# A nanobody against SepF: reading the interface substitution by substitution

The target was SepF, a bacterial cell division protein, here from Acholeplasmataceae. Its site combined an exposed β-strand edge, neighboring helices and the end of the chain.

Target sequence: MARKGFKFTEYKDLTGKQKKKSRSLLTSYDRMKYYTVSYGTEAEIFDIANFVLSGRPVLANFNDIPSKEANQMLSFLAGVVYATEGEICQISDTLFLFARKEEYEDGSLYQYIQDTK

Starting nanobody (VHH): QVQLQESGGGLVQPGGSLRLSCAASGSTSGIDTMGWYRQAPGKQREQVATITIGGDIKYADSVKGRFTISRDNAKNTVYLQMNSLKPEDTAVYYCNALEVLSRVFRRLSWGQGTQVTVSS

Predicted complex (target, then binder):
Amino acid sequence: MARKGFKFTEYKDLTGKQKKKSRSLLTSYDRMKYYTVSYGTEAEIFDIANFVLSGRPVLANFNDIPSKEANQMLSFLAGVVYATEGEICQISDTLFLFARKEEYEDGSLYQYIQDTK
Amino acid sequence: QVQLQESGGGLVQPGGSLRLSCAASGSTSGIDTMGWYRQAPGKQREQVATITIGGDIKYADSVKGRFTISRDNAKNTVYLQMNSLKPEDTAVYYCNALEVLSRVFRRLSWGQGTQVTVSS
Repeated sequence: MARKGFKFTEYKDLTGKQKKKSRSLLTSYDRMKYYTVSYGTEAEIFDIANFVLSGRPVLANFNDIPSKEANQMLSFLAGVVYATEGEICQISDTLFLFARKEEYEDGSLYQYIQDTK
Repeated sequence: QVQLQESGGGLVQPGGSLRLSCAASGSTSGIDTMGWYRQAPGKQREQVATITIGGDIKYADSVKGRFTISRDNAKNTVYLQMNSLKPEDTAVYYCNALEVLSRVFRRLSWGQGTQVTVSS
């Protein structure tokens, strides 16, 4: 399992030090976007997909839409997540975490999943 | 979906022992990791111990040497043996399971919790 609760790997090729002025030391959990789905539209699907593709995990809440529309969105987003070798984790009945493979590498998302309630 | 049922909680004196059980039922074939977590009033939930299907175990530092997690795959049950209990161990103890549903999909399931109270 990737390191839990640890900082992501830092590198020096940009500024020659462990920390960067132009680059945050934020974990994948720190960059996570909470997204409430209001209508189940294509625009909302694309919002979630674009966050994921840009390297931000998305915690999406489907509580406000019918399960039929939520399942359609999940089917599309499963394709996006599959293409990036990522995972979708159902945290609760209506709460889903979407992230690319790379965002799981620092362990912070796995720690969040284990600590959620 | 997996359903989780904890049992074995109760009131115990400091230095005592308890054994918690968590039985999984329903569609259990996808369960990878099971674990024990606890939440004291006013505190965040914390990991106590986890065990993977392959037998890899992890403990919180605060319980190492006192608590033992084990798993009976035939019964789909995870156990937490808690020895040398302290008042600081007082909390609601929750079982969870992480299912691998497919290459893409995971699902987290939680039990309802069982109260452990350590006091004179």

Numbering is sequential along each chain, not by an antibody scheme. All structures and effects on binding came from computational prediction, not measurement.

At the start, the binder's CDR3 paired with the target strand through backbone hydrogen bonds to I88 and Q90, while its framework met target Q114, T116 and K117. Each variant was made from the running best and compared with it; substitutions were carried forward only where stated.

## 1. R106K

Binder R106, in CDR3, formed a salt bridge with target E87, touched C89 and made backbone hydrogen bonds to I88 and Q90. With lysine, computed binding was essentially unchanged. The pose shifted, but the charge and these contacts survived.

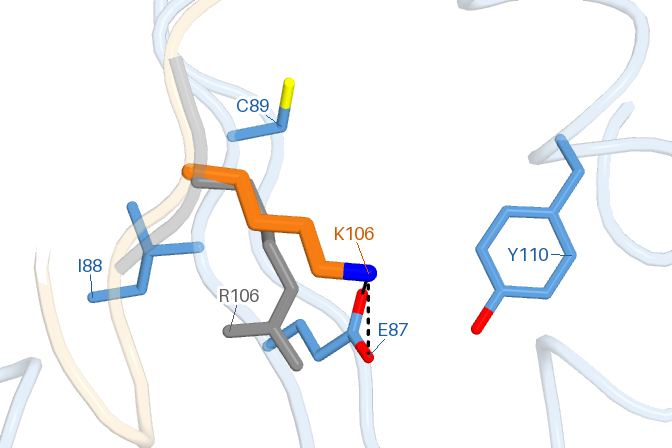
R106K is shown with the old side chain gray, the new one orange, and target E87, I88, C89 and Y110 blue. Dashes in these pictures mark polar contacts in a single prediction; the discussion ignores those that don't recur across predictions.

## 2. R107P

Proline replaced binder R107, which lay against target Q90. The predicted loss was large, and the binder could not be placed reliably. Proline lacks an amide hydrogen and restricts the backbone, so it probably disrupted the paired strand.

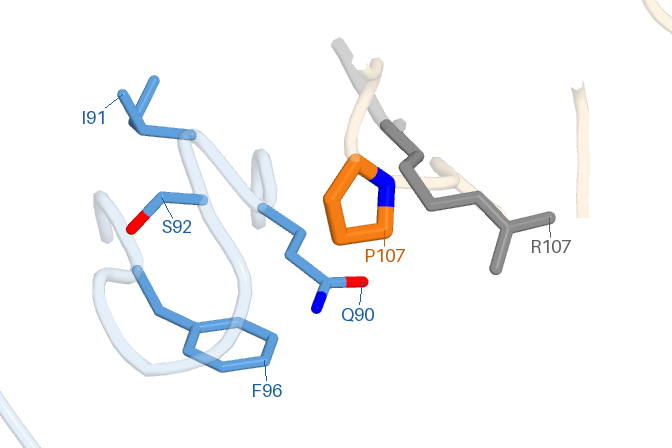
R107P is overlaid on the earlier pose near target Q90, I91 and F96.

## 3. K58Q

Binder K58, in CDR2, had no steady target contact. Changing it to glutamine was computed to be neutral. Q58 only grazed target D13, apparently too lightly to matter.

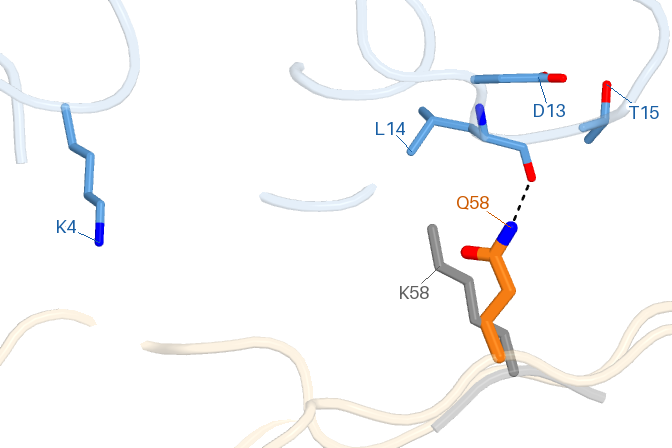
K58Q appears with target K4, D13, L14 and T15.

## 4. F105L

Leucine replaced binder F105, whose ring rested on target A78 and I88. The variant was predicted to bind far more weakly, and its placement was uncertain. A smaller, nonaromatic side chain may have filled this hydrophobic patch poorly.

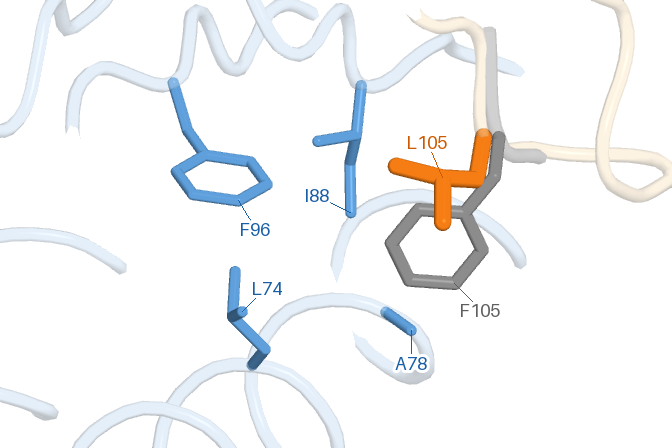
F105L is shown beside target L74, A78, I88 and F96.

## 5. R103M and R106H

Binder R103 touched target Y82, and binder R106 held the salt bridge to target E87. Together, the substitutions were computed to be strongly unfavorable, leaving no dependable pose. Mostly uncharged histidine could have weakened the bridge, but neither change was tested alone.

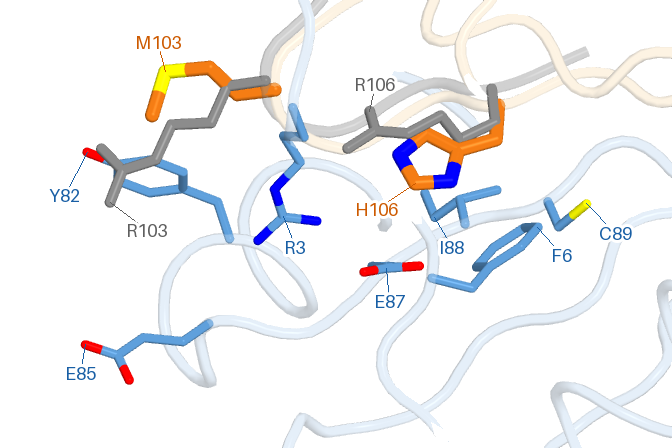
R103M and R106H appear near target Y82, E85, E87 and C89.

## 6. T33F and V104L

Binder T33, in CDR1, had no steady partner, while V104, in CDR3, nestled among target A78, V81, Y82 and I88. Computed binding went up, and this variant became the running best.

F33 now lay against target I113 and Q114, and L104 kept valine's contacts, including the backbone bond to I88. The pose shifted, parting binder R45 from target K117 and binder F105 from target A78. Extra nonpolar burial probably helped, though neither substitution can take sole credit.

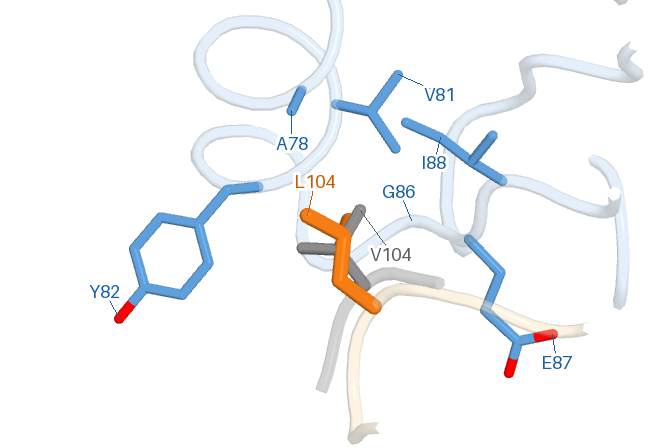
V104L is shown among target A78, V81, Y82 and I88.

## 7. F105Y and L108G

Binder F105 touched target I88; binder L108 met target I91 and T116 and bonded to the backbone of Q90. The pair brought a large predicted loss, with no trustworthy pose. Tyrosine's hydroxyl may have suited the nonpolar patch poorly, or glycine may have cost packing and loosened the strand.

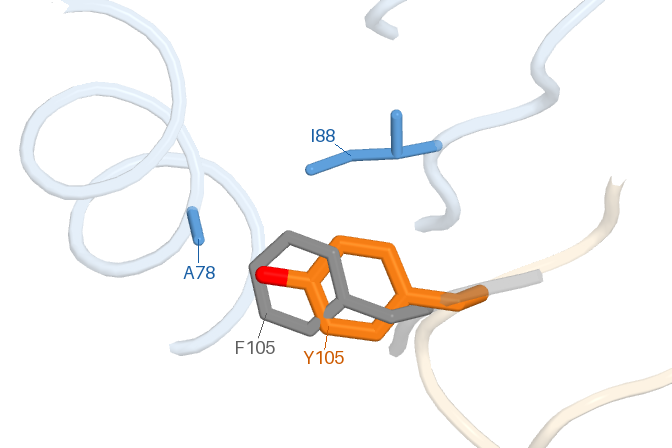
F105Y appears beside target A78 and I88.

## 8. R103P and F105Y

Binder R103 skimmed target Y82 and E85 through E87, while binder F105 rested on target I88. Computed binding fell sharply, and the complex was poorly defined. Tyrosine was shared with the previous variant, making it suspect, but proline could itself have distorted CDR3.

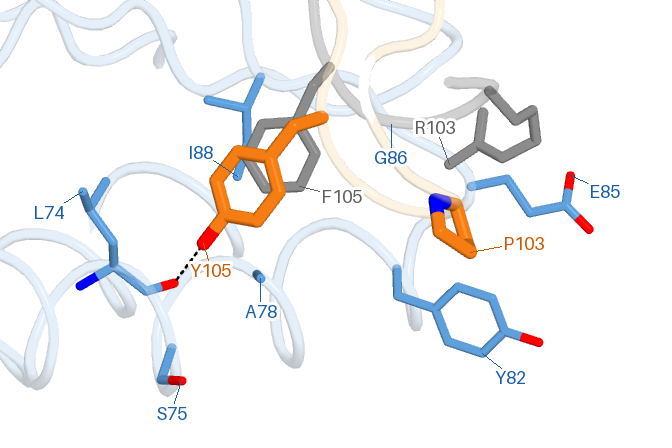
R103P and F105Y are shown near target A78, Y82, E85 and I88.

## 9. F105Q and R106L

These substitutions replaced the binder's ring against target I88 and its charge opposite target E87. Much weaker binding was predicted, without a reliable arrangement of the chains. Each new side chain plausibly mismatched its partner's polarity, although their effects were not separated.

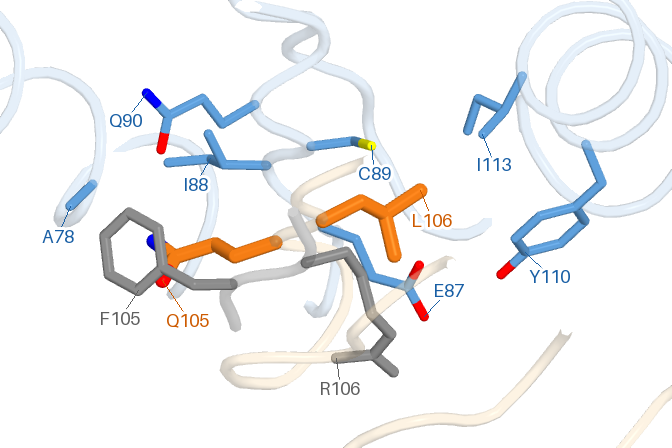
F105Q and R106L are overlaid on the earlier pose near target A78, E87 and I88.

## 10. L104F

Phenylalanine replaced binder L104 in the pocket of target A78, V81, Y82 and I88. It was computed to be highly unfavorable. The backbone bond remained, but packing against V81 and I88 disappeared, and binder L98 lost target I113. The ring was probably too bulky to seat fully.

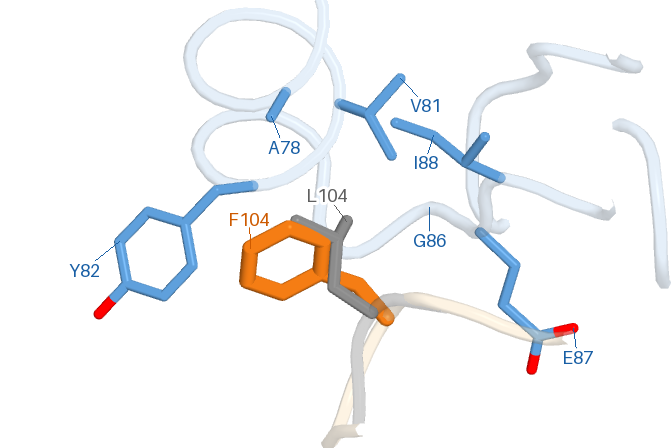
L104F appears among target A78, V81, Y82 and I88.

## 11. R103K

Binder R103, in light contact with target Y82 and E85 through E87, became lysine. Predicted binding stayed about level. K103 merely brushed target G86 and E87, consistent with a peripheral position that accepted either positive side chain.

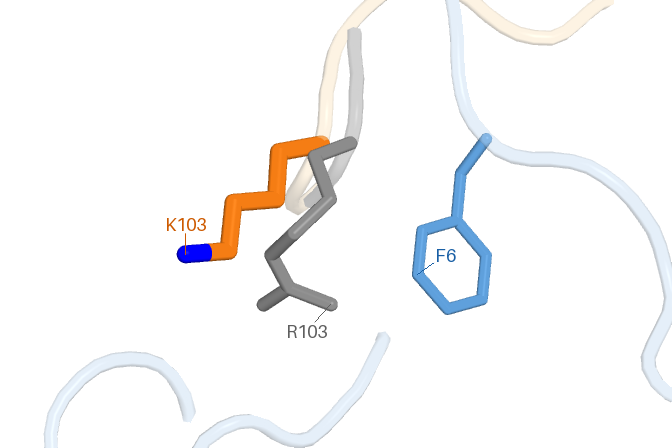
R103K is shown near target F6, with the old binder overlaid on the new pose.

## 12. L104R and R107Y

Binder L104 occupied the hydrophobic pocket, and R107 lay against target Q90. Computed binding dropped steeply, and no convincing pose emerged. Burying arginine's charge was a likely cost, though tyrosine may have contributed.

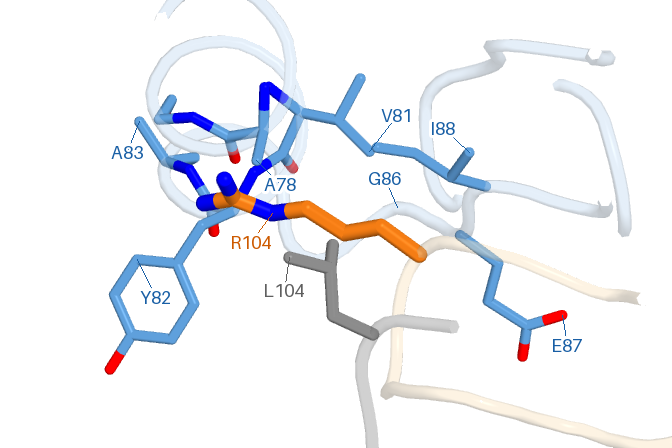
L104R is overlaid on the earlier pose among target A78, V81, Y82 and I88.

## 13. F33I

Isoleucine replaced binder F33, which covered target I113 and Q114. The result was a predicted loss. In a shifted pose, I33 only grazed Q114, and binder K58 lost a hydrogen bond to target Q111, although binder W110 gained contact with target K117. Isoleucine seemingly lacked the ring's reach.

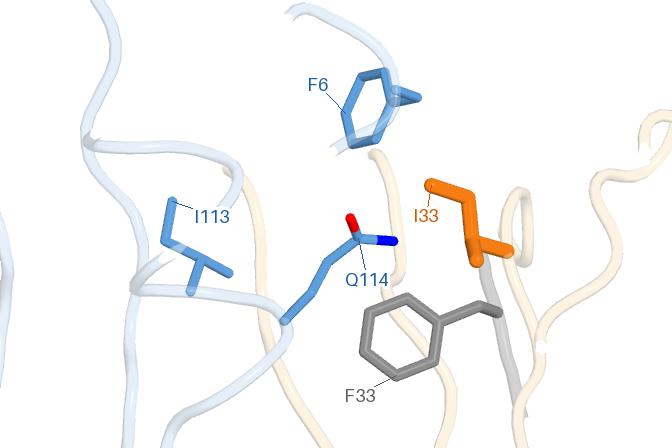
F33I appears with target F6, I113 and Q114.

## 14. R106K

Binder R106, still bridging to target E87, again became lysine, now alongside F33 and L104. This variant was predicted to bind more tightly and became the running best.

K106 retained the salt bridge and backbone pairing and added a hydrogen bond to target Y110; binder T50 gained one to target Q114. The substitution had been neutral in variant 1, so its benefit probably depended on the pose established in variant 6.

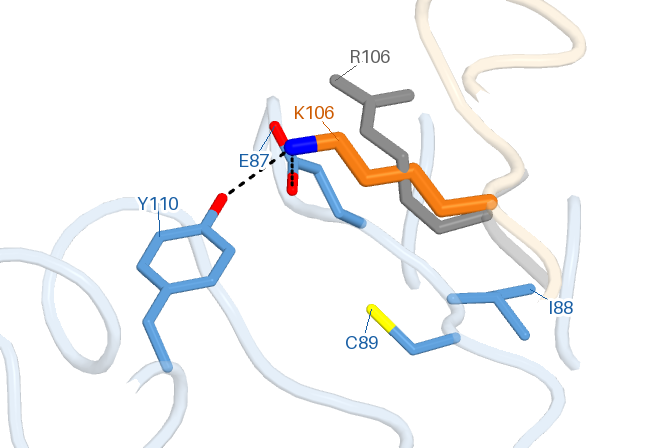
R106K is shown with target E87, I88, C89 and Y110.

## 15. F33Q

Binder F33, against target I113 and Q114, became glutamine. A large predicted loss followed. Q33 hydrogen-bonded to Q114 but no longer covered I113, and the bonds from binder T50 to target Q114 and binder K106 to target Y110 vanished. A polar contact apparently could not replace the ring's broad surface.

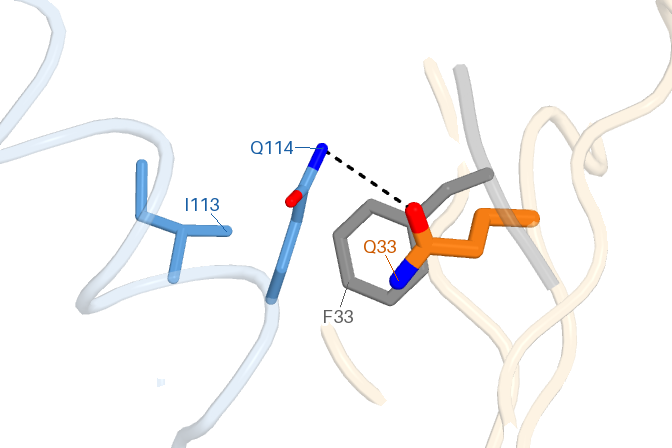
F33Q appears beside target I113 and Q114.

## 16. I57T

Threonine replaced binder I57, a CDR2 residue without steady target contact. Computed binding hardly moved. T57 likewise found no partner, which probably explains the tolerance, although binder R103 lost a contact with target Y82.

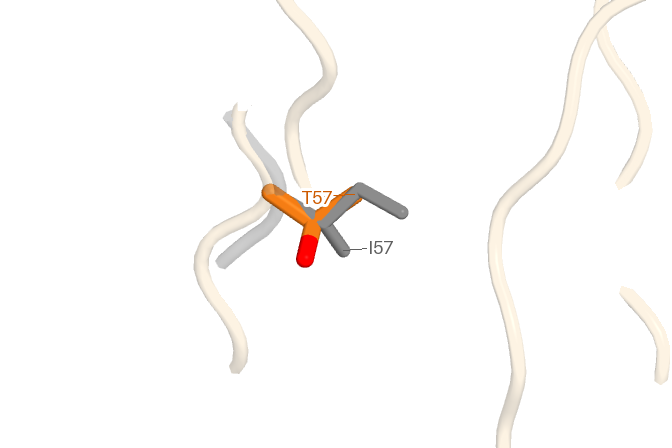
I57T is shown with no target residue close enough to draw.

## 17. L108I

Binder L108 touched target I91 and paired with the backbone of Q90. Its isomer, isoleucine, was computed to be unfavorable. I108 kept those contacts and also reached target I113 and T116, but the hydrogen bonds from binder T50 and K106 to target Q114 and Y110, respectively, were lost. Branching nearer the backbone may have nudged the interface out of alignment.

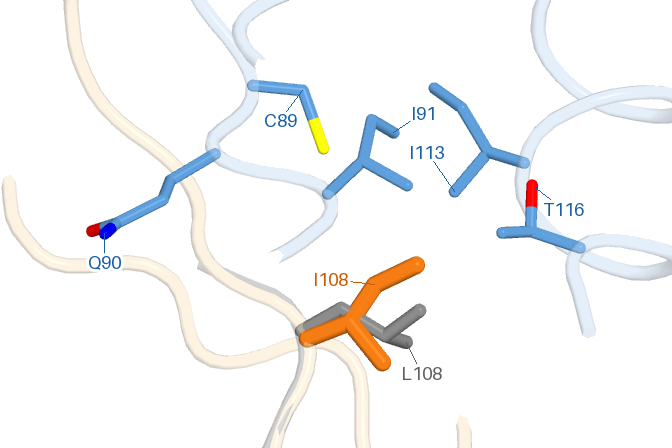
L108I appears among target Q90, I91, I113 and T116.

## 18. K106D

Aspartate replaced binder K106, the partner of target E87 and Y110. The variant was predicted to bind much more weakly, and its position on the target was unresolved. Reversing the charge likely turned attraction to E87 into repulsion.

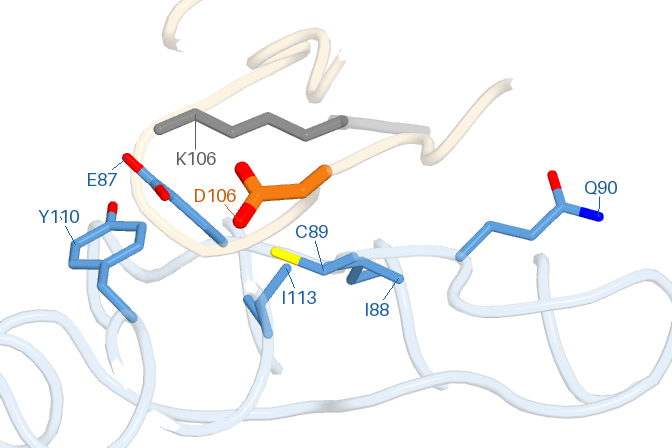
K106D is overlaid on the earlier pose near target E87, C89 and Y110.

## 19. K58Q

Binder K58, now lightly touching target Q111 and Q114, again became glutamine. This brought a predicted gain and was carried forward. Q58 hydrogen-bonded to target Q111, a contact absent in variant 3. The intervening substitutions had probably brought this partner within reach of its amide.

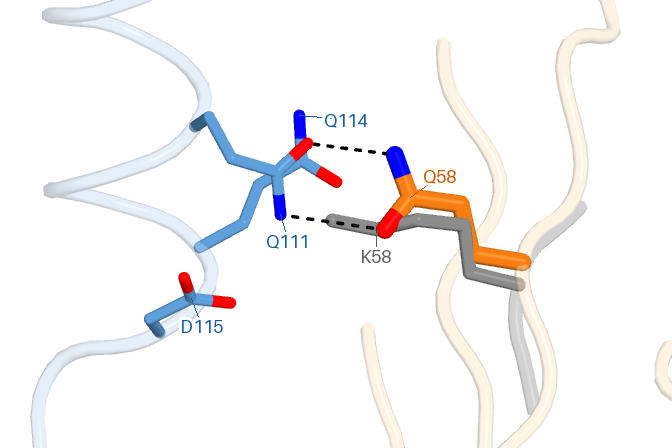
K58Q is shown beside target Q111, Q114 and D115.

## The resulting design

Variant 19 was the overall best, carrying T33F, K58Q, V104L and R106K. Its interface was modelled with confidence, and it was predicted to bind far more tightly than the start.

Final sequence: QVQLQESGGGLVQPGGSLRLSCAASGSTSGIDFMGWYRQAPGKQREQVATITIGGDIQYADSVKGRFTISRDNAKNTVYLQMNSLKPEDTAVYYCNALEVLSRLFKRLSWGQGTQVTVSS

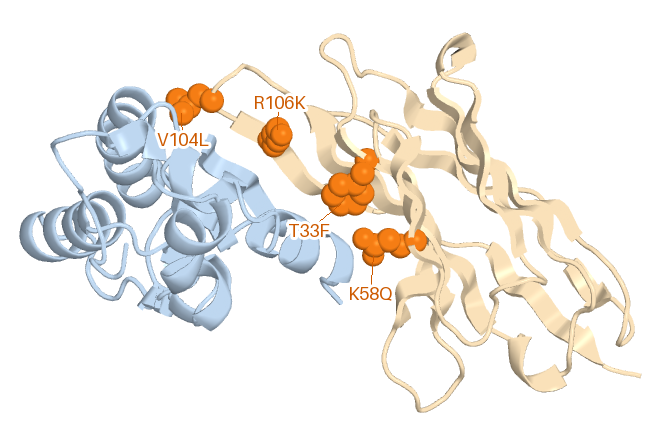
The final complex shows the target in pale blue and the binder in pale orange, with side chains changed from the start as orange spheres.

## What this target wants from a binder

The predictions favored a CDR3 strand whose backbone, at binder positions 104, 106 and 108, paired with target I88 and Q90. Along it, they favored a medium aliphatic side chain, leucine, at 104 in the hydrophobic pocket; phenylalanine at 105 against target I88; a positive charge at 106 facing target E87, preferably lysine once Y110 was within reach; and leucine at 108 against target I91.

Beside the strand, they favored an aromatic ring at binder 33 over target I113 and Q114, supported by hydrogen bonds from binder Y37 and T50 to target Q114 and from binder Q58 to target Q111. Binder positions 57 and 103 tolerated threonine and lysine, respectively.

They disfavored proline at binder 107, a bulky ring at 104, leucine at 105, negative charge at 106, isoleucine at 108, and isoleucine or glutamine at 33. Charge at 104, polar groups at 105 and glycine at 108 also looked risky, but were tested only alongside other substitutions. Context mattered too: K106 and Q58 gave predicted gains only after the surrounding interface had changed.